# Tuning a nanobody against a DUF4288 protein

The target is a DUF4288 domain-containing protein from Desulfobulbales: MNSYYFRLEVEPQVENPVIAHVSRAVAHAWVLSADIDEARNVAFRFLKSDHWEVTEEKDAYLLTPERIDELKTEELSHYQAAQSEGIHVKFYYWHRSE

The starting binder is a 123-residue nanobody (VHH): EVQLVESGGGLVKPGGSLRLSCAASGFTFSDYIMAWFRQAPGKEREFVSAITRNGFPLYARSVKGRFTISRDNAKNSLYLQMNSLRAEDTAVYYCAAVKLFVSIRYREDYDYWGQGTLVTVSS

This is the structural model for those sequences.
């Protein structure tokens, strides 16, 4: 099993209950999987199941031991969460004007 | 008034099974991601499992393959089927709900909590 990282631009689908408040987001996904294509499918299925549409894949790569060693405290915690759960997703939201 | 009410806890032998239920009221259940957390004596509350609005399940490594989370939006209910129970699964189990979260495993992100149901796994 390998660890993969994705940085995905996403938008709420019309069914998403946060659509009135959120215009778009970036989803950071850490995925434990056999290969990158399977990992991407897992991340996309998670996001679709939560009513997000992926509009752009900004980053996708294998977390090699060298890259893991370079992770700072917060990033390391996200990697470790995925090791525990198989997938970990963190959102950064852009809110509509209030 | 929002309420989350857990049930189905009890005493069970190692290797046994229990099914937890959480009845929700006072909010639009289908708008929320639902989760189970647990807290053993002397430990912090820890993530067990979550299920997205459309039924994508997530599990802590310690329970994956043994526990199954499910939801019934028509009945405003969340479930946790717990199989192959171990002594380390002994804890109070909490139902939780969140609409907008940064991280699904962080208890601080959750909007609503139940009062908990005790599960004891003992010989």
């Amino acid at each position: 099993m390998n660890s993969y990282y994705f940085r995905l631009e996403v938008e709420p689908q019309v069914e998403n209950p946060v659509i009135a408040h959120v215009s778009r987001a970036v989803a950071h996904a850490w995925v434990l999987s056999a290969d990158i294509d399977e990992a991407r499918n897992v991340a996309f299925r998670f996001l679709k199941s939560d009513h997000w549409e992926v509009t752009e894949e900004k980053d996708a790569y294998l977390l090699t031991p060298e890259r893991i060693d370079e992770l700072k405290t917060e990033e390391l915690s996200h990697y470790q969460a995925a090791q525990s759960e198989g997938i970990h997703v963190k959102f950064y939201y852009w809110h509509r004007s209030e | 008034e929002v309420q989350l009410v857990e049930s189905g806890g009890g005493l069970v032998k190692p290797g046994g099974s229990l099914r937890l239920s959480c009845a929700a009221s006072g909010f639009t259940f289908s708008d929320y991601i639902m989760a189970w957390f647990r807290q053993a004596p002397g430990k912090e509350r820890e993530f067990v499992s979550a299920i997205t609005r459309n039924g994508f399940p997530l599990y802590a490594r310690s329970v994956k393959g043994r526990f199954t989370i499910s939801r019934d939006n028509a009945k405003n209910s969340l479930y946790l089927q717990m199989n192959s129970l171990r002594a380390e699964d002994t804890a109070v189990y909490y139902c939780a709900a969140v609409k907008l979260f940064v991280s699904i495993r962080y208890r601080e992100d959750y909007d609503y909590w139940g009062q908990g149901t005790l599960v004891t796994v003992s010989s």

Nothing here rests on a binding experiment: every structure and outcome is a prediction. Residues are numbered sequentially along each chain, not by an antibody scheme.

The site includes a target helix carrying Arg45, Phe46, Ser49 and Asp50, which faces the nanobody's second binding loop, CDR2. The third loop, CDR3, lies along the target's strand residues Lys90, Phe91 and Tyr93. A target loop presents Pro17 and Val18 to CDR3, with Pro17 also meeting CDR1 and CDR2. Another helical stretch of the target, including Ala81, Ser84 and Glu85, meets CDR3 and the framework.

Each mutant is built on and compared with the current lead, the best design so far, beginning with the starting nanobody.

## 1. Phe56→Tyr

Phe56→Tyr, in CDR2, is predicted to be harmful and is dropped. The phenylalanine rests against Arg45, Phe46 and Ser49 on the target helix. Tyrosine adds only a hydroxyl, which may be awkward to accommodate there, but the mutant cannot be placed reliably enough to tell.

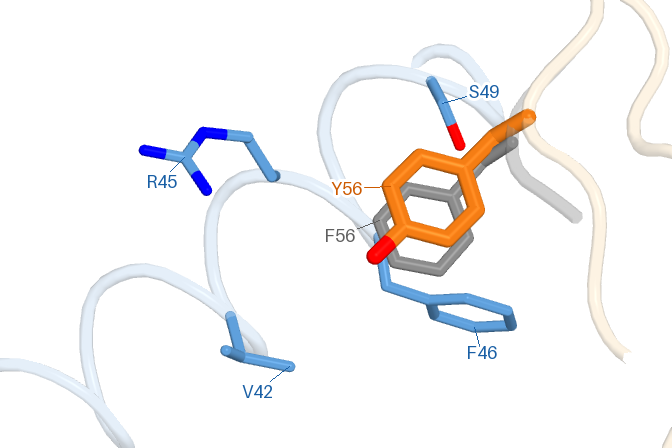
Phe56→Tyr, with the old side chain in gray, the new one in orange, and target residues Val42, Arg45, Phe46 and Ser49 in blue. These views use one predicted model apiece and draw its polar contacts as dashes; some don't hold up in repeat predictions, and the text doesn't count them.

## 2. Arg53→Ile

The prediction for Arg53→Ile, also in CDR2, is harmful, so the lead stands. Arginine lies against the target's Pro17 and His51 and forms a salt bridge with its Asp50. The mutant's position is uncertain, but a short, uncharged isoleucine cannot supply that bridge, which probably contributes to the loss.

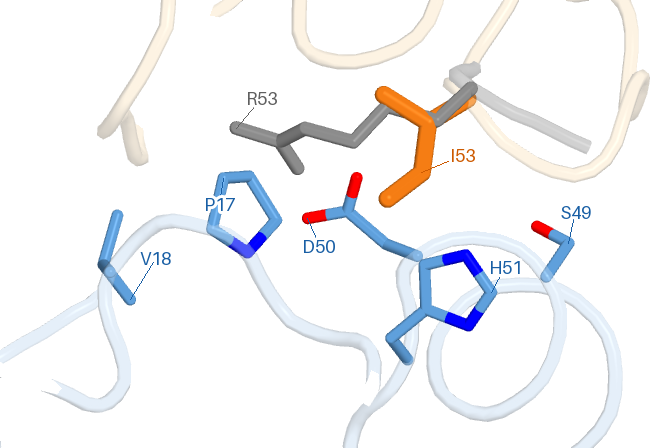
Arg53→Ile, overlaid on the lead's pose, with target Pro17, Asp50 and His51.

## 3. Thr52→Asp + Val102→Phe

Together, Thr52→Asp in CDR2 and Val102→Phe in CDR3 are predicted to be harmful, and neither is kept. In the lead, Thr52 touches target Phe46 and hydrogen-bonds to target Ser49. The binder's Val102 leans on target Lys90 and makes a backbone-to-backbone hydrogen bond with target Phe91. With paired changes and no dependable model of the complex, this mutant alone cannot assign the blame.

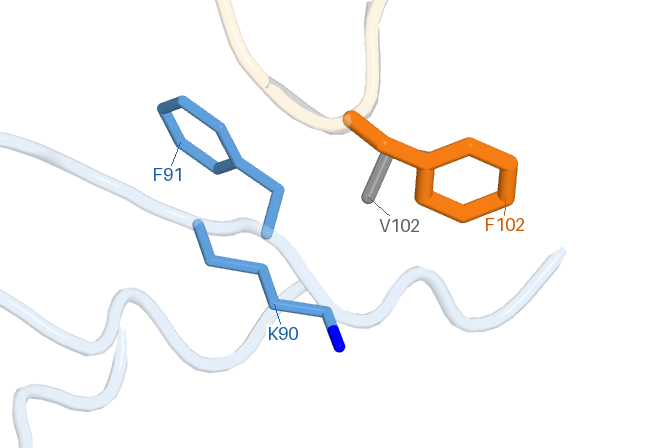
Val102→Phe, overlaid on the lead's pose, with target Lys90 and Phe91.

## 4. Val102→Phe

On its own, Val102→Phe is predicted to be harmless but brings no gain, so valine stays. The bond to target Phe91 uses the backbone and might survive a side-chain swap, although the new contacts are unresolved. This points to Thr52→Asp as the problem in mutant 3, perhaps because it brings a negative charge near the target's Phe46 and Asp50.

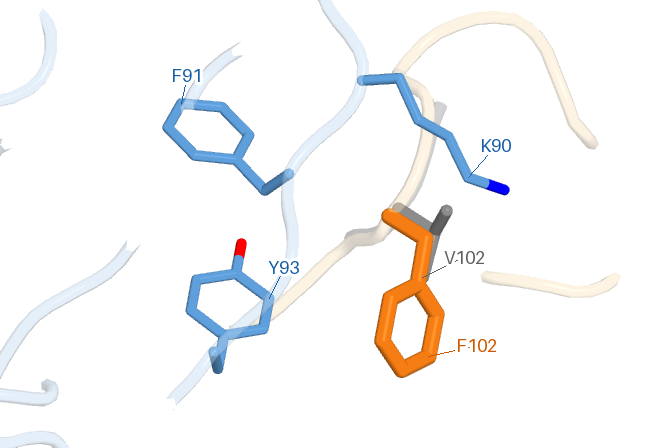
Val102→Phe beside target Lys90, Phe91 and Tyr93.

## 5. Tyr106→Ser

Tyr106→Ser, in CDR3, comes out as harmless, about level with the current lead, and is not adopted. Tyrosine only grazes target Ser77 and His78, and serine makes no lasting contact. Next door, the binder's Arg105 gains a hydrogen bond to the backbone of target Ile87 but loses contact with target Ala81. The ring seems to contribute little.

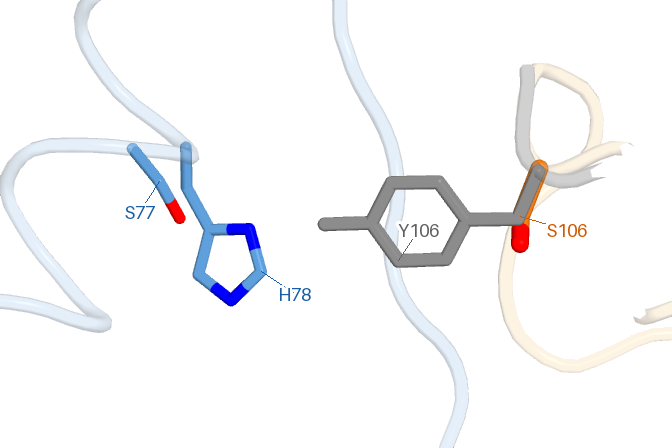
Tyr106→Ser near target Ser77 and His78.

## 6. Leu100→Lys

Leu100→Lys is predicted to be a harmful change to CDR3, and leucine remains. It nestles against the target's Val18 and Tyr93, a largely nonpolar patch. No reliable placement emerges for lysine, but pulling a charge out of water onto such a surface is usually costly.

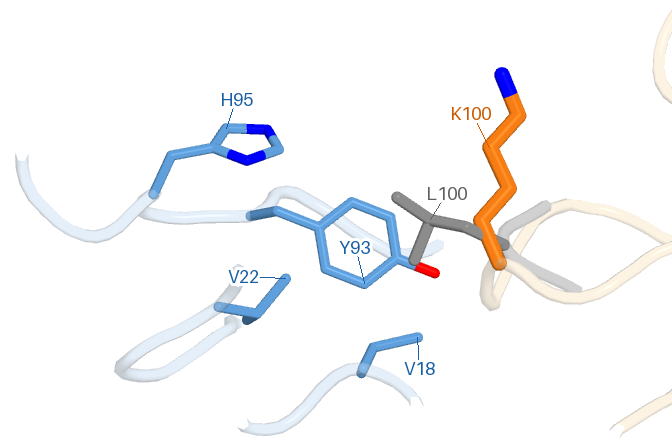
Leu100→Lys, overlaid on the lead's pose, with target Val18, Val22, Tyr93 and His95.

## 7. Tyr59→Asn

At the end of CDR2, Tyr59→Asn is predicted to be harmless, with no advantage to displace the lead. The tyrosine merely brushes target Ser84 and Glu85. The mutant's geometry is uncertain, but there is probably little to lose at so peripheral a position.

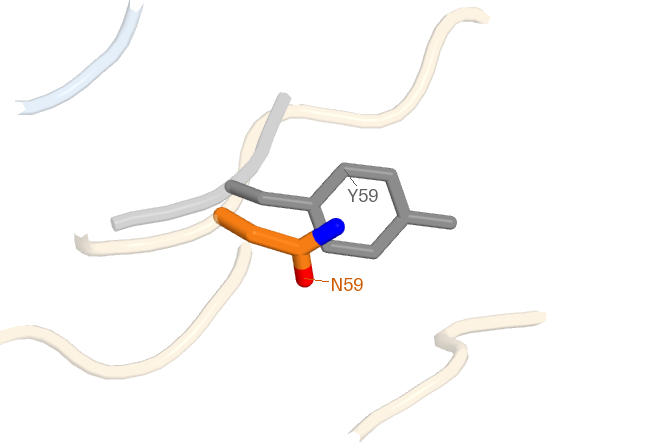
Tyr59→Asn, with no target residue close enough to be drawn.

## 8. Leu100→Gln

Leu100→Gln is predicted to be harmful and is set aside. How glutamine sits relative to target Val18 and Tyr93 is unresolved. Because it is polar but neutral, charge alone cannot explain both losses at this position. The simpler inference is that the patch prefers a hydrophobic partner.

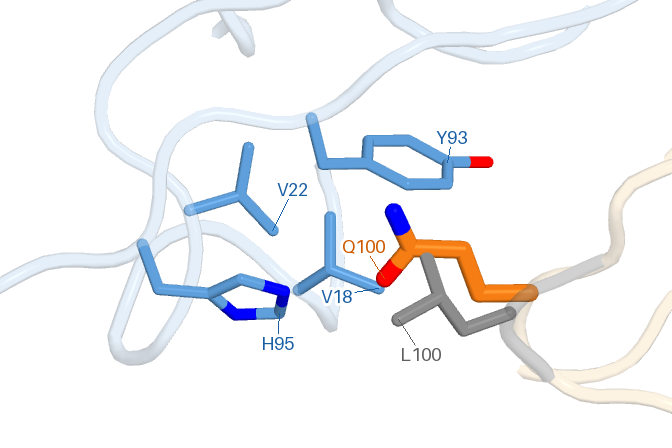
Leu100→Gln, overlaid on the lead's pose, with target Val18, Val22, Tyr93 and His95.

## 9. Asn54→Ser

Asn54→Ser, in CDR2, is predicted to be helpful, and this mutant becomes the current lead. Asparagine touches target Ser49 and shares a backbone-to-backbone hydrogen bond with it. Serine keeps these contacts and adds hydrogen bonds to the Ser49 backbone and to target His51. Its short side chain seems to hold a hydroxyl at a suitable distance from the end of the helix.

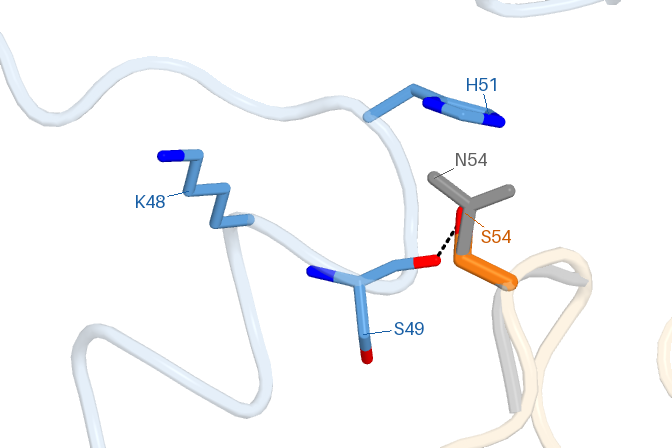
Asn54→Ser beside target Lys48, Ser49 and His51.

## 10. Arg53→Trp + Val102→Thr

The pair Arg53→Trp + Val102→Thr is predicted to be very harmful and is discarded. Tryptophan cannot reproduce arginine's salt bridge to target Asp50, while threonine puts a polar group where valine meets target Lys90. The complex is too uncertain to show new contacts, and either mutation could contribute.

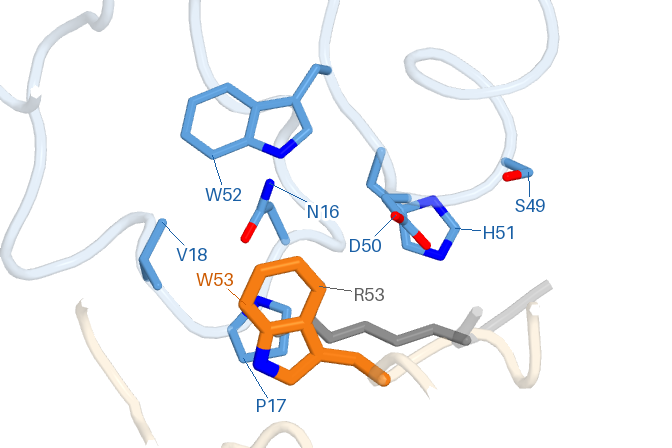
Arg53→Trp among target residues including Pro17, Asp50, His51 and Trp52.

## 11. Arg53→Tyr

Arg53→Tyr is also very harmful in the prediction, leaving the lead unchanged. An aromatic ring could in principle cover target Pro17 and His51, but it offers no positive charge to Asp50. The missing salt bridge is a likely cause, though no trustworthy structure confirms it.

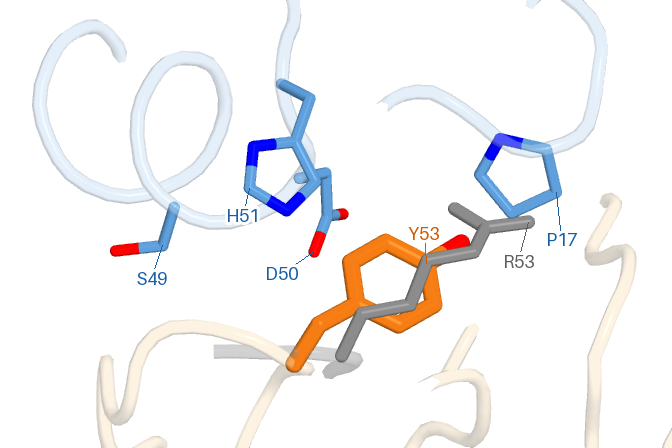
Arg53→Tyr with target Pro17, Ser49, Asp50 and His51.

## 12. Arg53→Tyr + Tyr59→His

Combining Arg53→Tyr + Tyr59→His in CDR2 is predicted to be very harmful, and neither goes forward. The pair removes the bridge to target Asp50 and alters a glancing contact with target Ser84 and Glu85, with no clear arrangement in their place. Arg53→Tyr is very harmful alone, so we learn only that histidine does not rescue it.

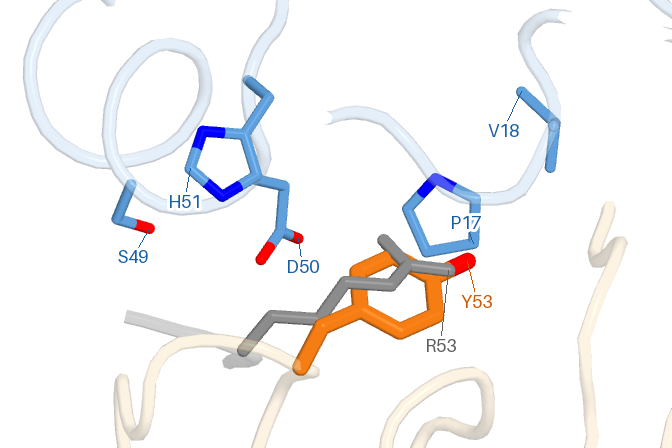
Arg53→Tyr with target Pro17, Val18, Ser49, Asp50 and His51.

## 13. Arg53→Trp

Taken alone, Arg53→Trp is predicted to be very harmful, and arginine is retained. This is enough to account for mutant 10, leaving the effect of Val102→Thr unknown. Tryptophan's contacts are again undefined, but isoleucine, tyrosine and tryptophan all lose despite their different shapes. That suggests the charge pairing with target Asp50 matters.

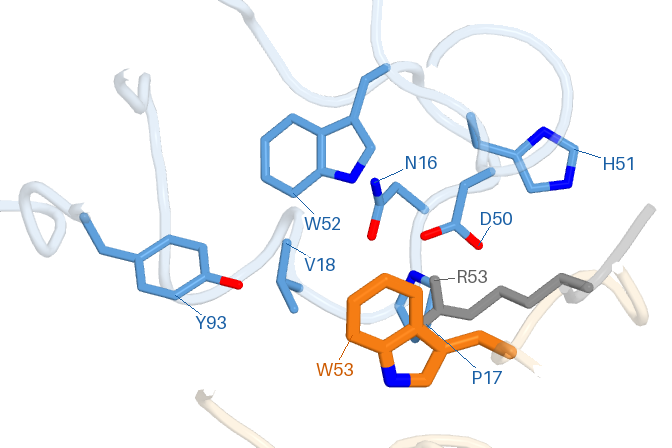
Arg53→Trp among target residues including Pro17, Asp50, His51 and Tyr93.

## 14. Arg105→Tyr

In CDR3, Arg105→Tyr is predicted to be harmful and is not kept. Arginine lies against the target's Ala81, Glu85 and His88, forming a salt bridge with Glu85. Tyrosine cannot be located with confidence, but losing the partner for an acidic target residue is again a plausible explanation.

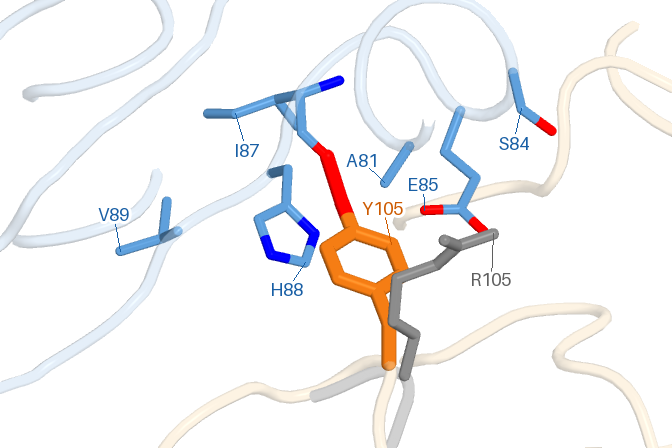
Arg105→Tyr near target Ala81, Ser84, Glu85 and His88.

## 15. Phe101→Tyr

Phe101→Tyr, in CDR3, is predicted to be very helpful and joins Ser54 in the current lead. Phenylalanine rests on target Phe91 and makes a backbone hydrogen bond with target Tyr93. Tyrosine preserves both and also reaches target Asp50, touching it and hydrogen-bonding to it. Elsewhere, the binder's Arg61 loses its hydrogen bond to the backbone of target Gln83.

Compare mutant 1, where the same substitution is harmful. Here the added hydroxyl finds a carboxylate, an excellent acceptor, which probably explains the gain.

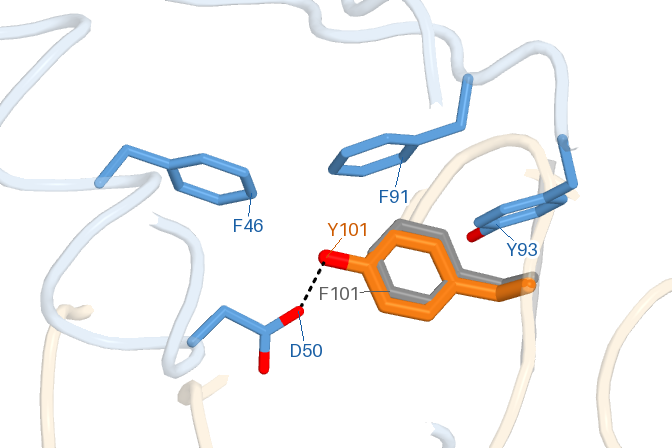
Phe101→Tyr with target Phe46, Asp50, Phe91 and Tyr93.

## 16. Lys99→Val + Tyr106→Leu

The CDR3 pair Lys99→Val + Tyr106→Leu is predicted to be helpful, and both enter the current lead. Valine sits against target Pro17, as lysine does. The binder's Tyr106, which in the preceding lead rests on target His88, gives way to a leucine with no persistent target contact. These contacts do not explain the gain. A compact nonpolar residue may suit the proline better, but neither mutation is tested alone, so neither can take the credit.

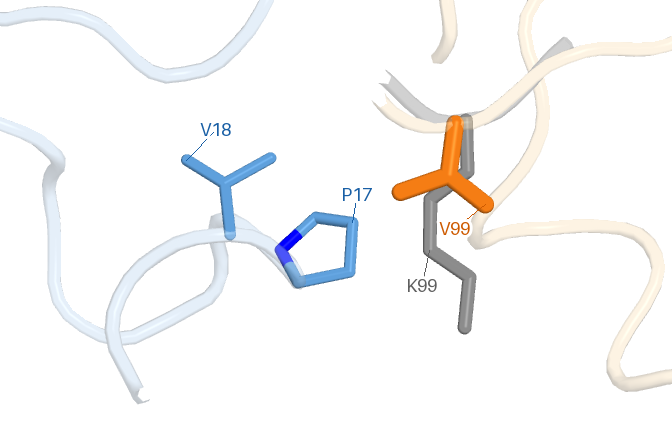
Lys99→Val beside target Pro17 and Val18.

## 17. Phe56→Ala

Phe56→Ala, in CDR2, is predicted to be very harmful, so phenylalanine stays. In the current lead its ring covers target Arg45 and Phe46, whereas alanine only skims target Ser49. Lost packing is the likely cost. Together with mutant 1, this suggests a need for a large nonpolar side chain without a polar tip.

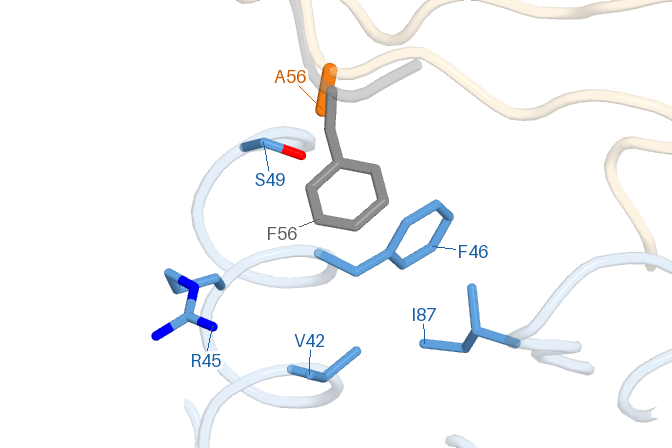
Phe56→Ala with target Val42, Arg45, Phe46, Ser49 and Ile87.

## The resulting design

The best design carries Asn54→Ser + Lys99→Val + Phe101→Tyr + Tyr106→Leu. It is predicted to be far better than the start, and its interface is modelled with confidence.

Its sequence is: EVQLVESGGGLVKPGGSLRLSCAASGFTFSDYIMAWFRQAPGKEREFVSAITRSGFPLYARSVKGRFTISRDNAKNSLYLQMNSLRAEDTAVYYCAAVVLYVSIRLREDYDYWGQGTLVTVSS

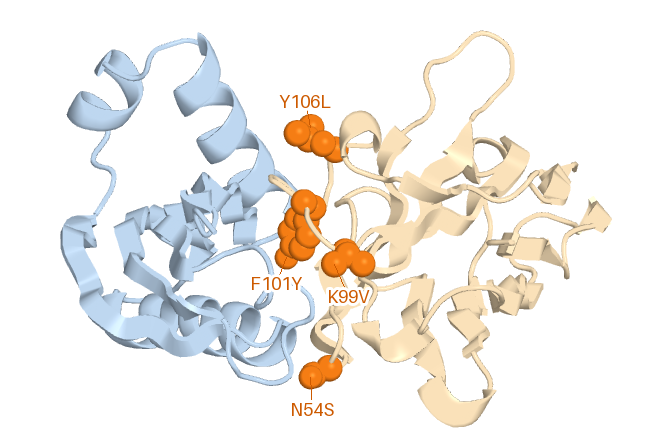
The whole final complex, with the target in pale blue, the binder in pale orange, and side chains that differ from the start as orange spheres.

## What this target wants from a binder

The predictions favor well-matched polar partners around the target's Ser49 and Asp50. On the binder, that means arginine at 53 for the salt bridge, tyrosine at 101 to hydrogen-bond to the same aspartate, and small hydroxyl-bearing residues at 52 and 54 to engage Ser49. Arginine is also favored at binder position 105, opposite target Glu85.

Around these, the predictions favor nonpolar packing: the binder's Phe56 against target Arg45 and Phe46, and its Leu100 against target Val18 and Tyr93. The binder's Val99 and Leu106 are supported only as a pair. Its positions 59, 102 and 106 each tolerate a quite different side chain and look like the most forgiving places to vary.

The changes to avoid in the binder, on these predictions, are replacing Arg53 or Arg105 with an uncharged hydrophobic or aromatic residue, making position 100 polar or charged, trimming Phe56 or giving it a hydroxyl, and probably placing an acid at 52.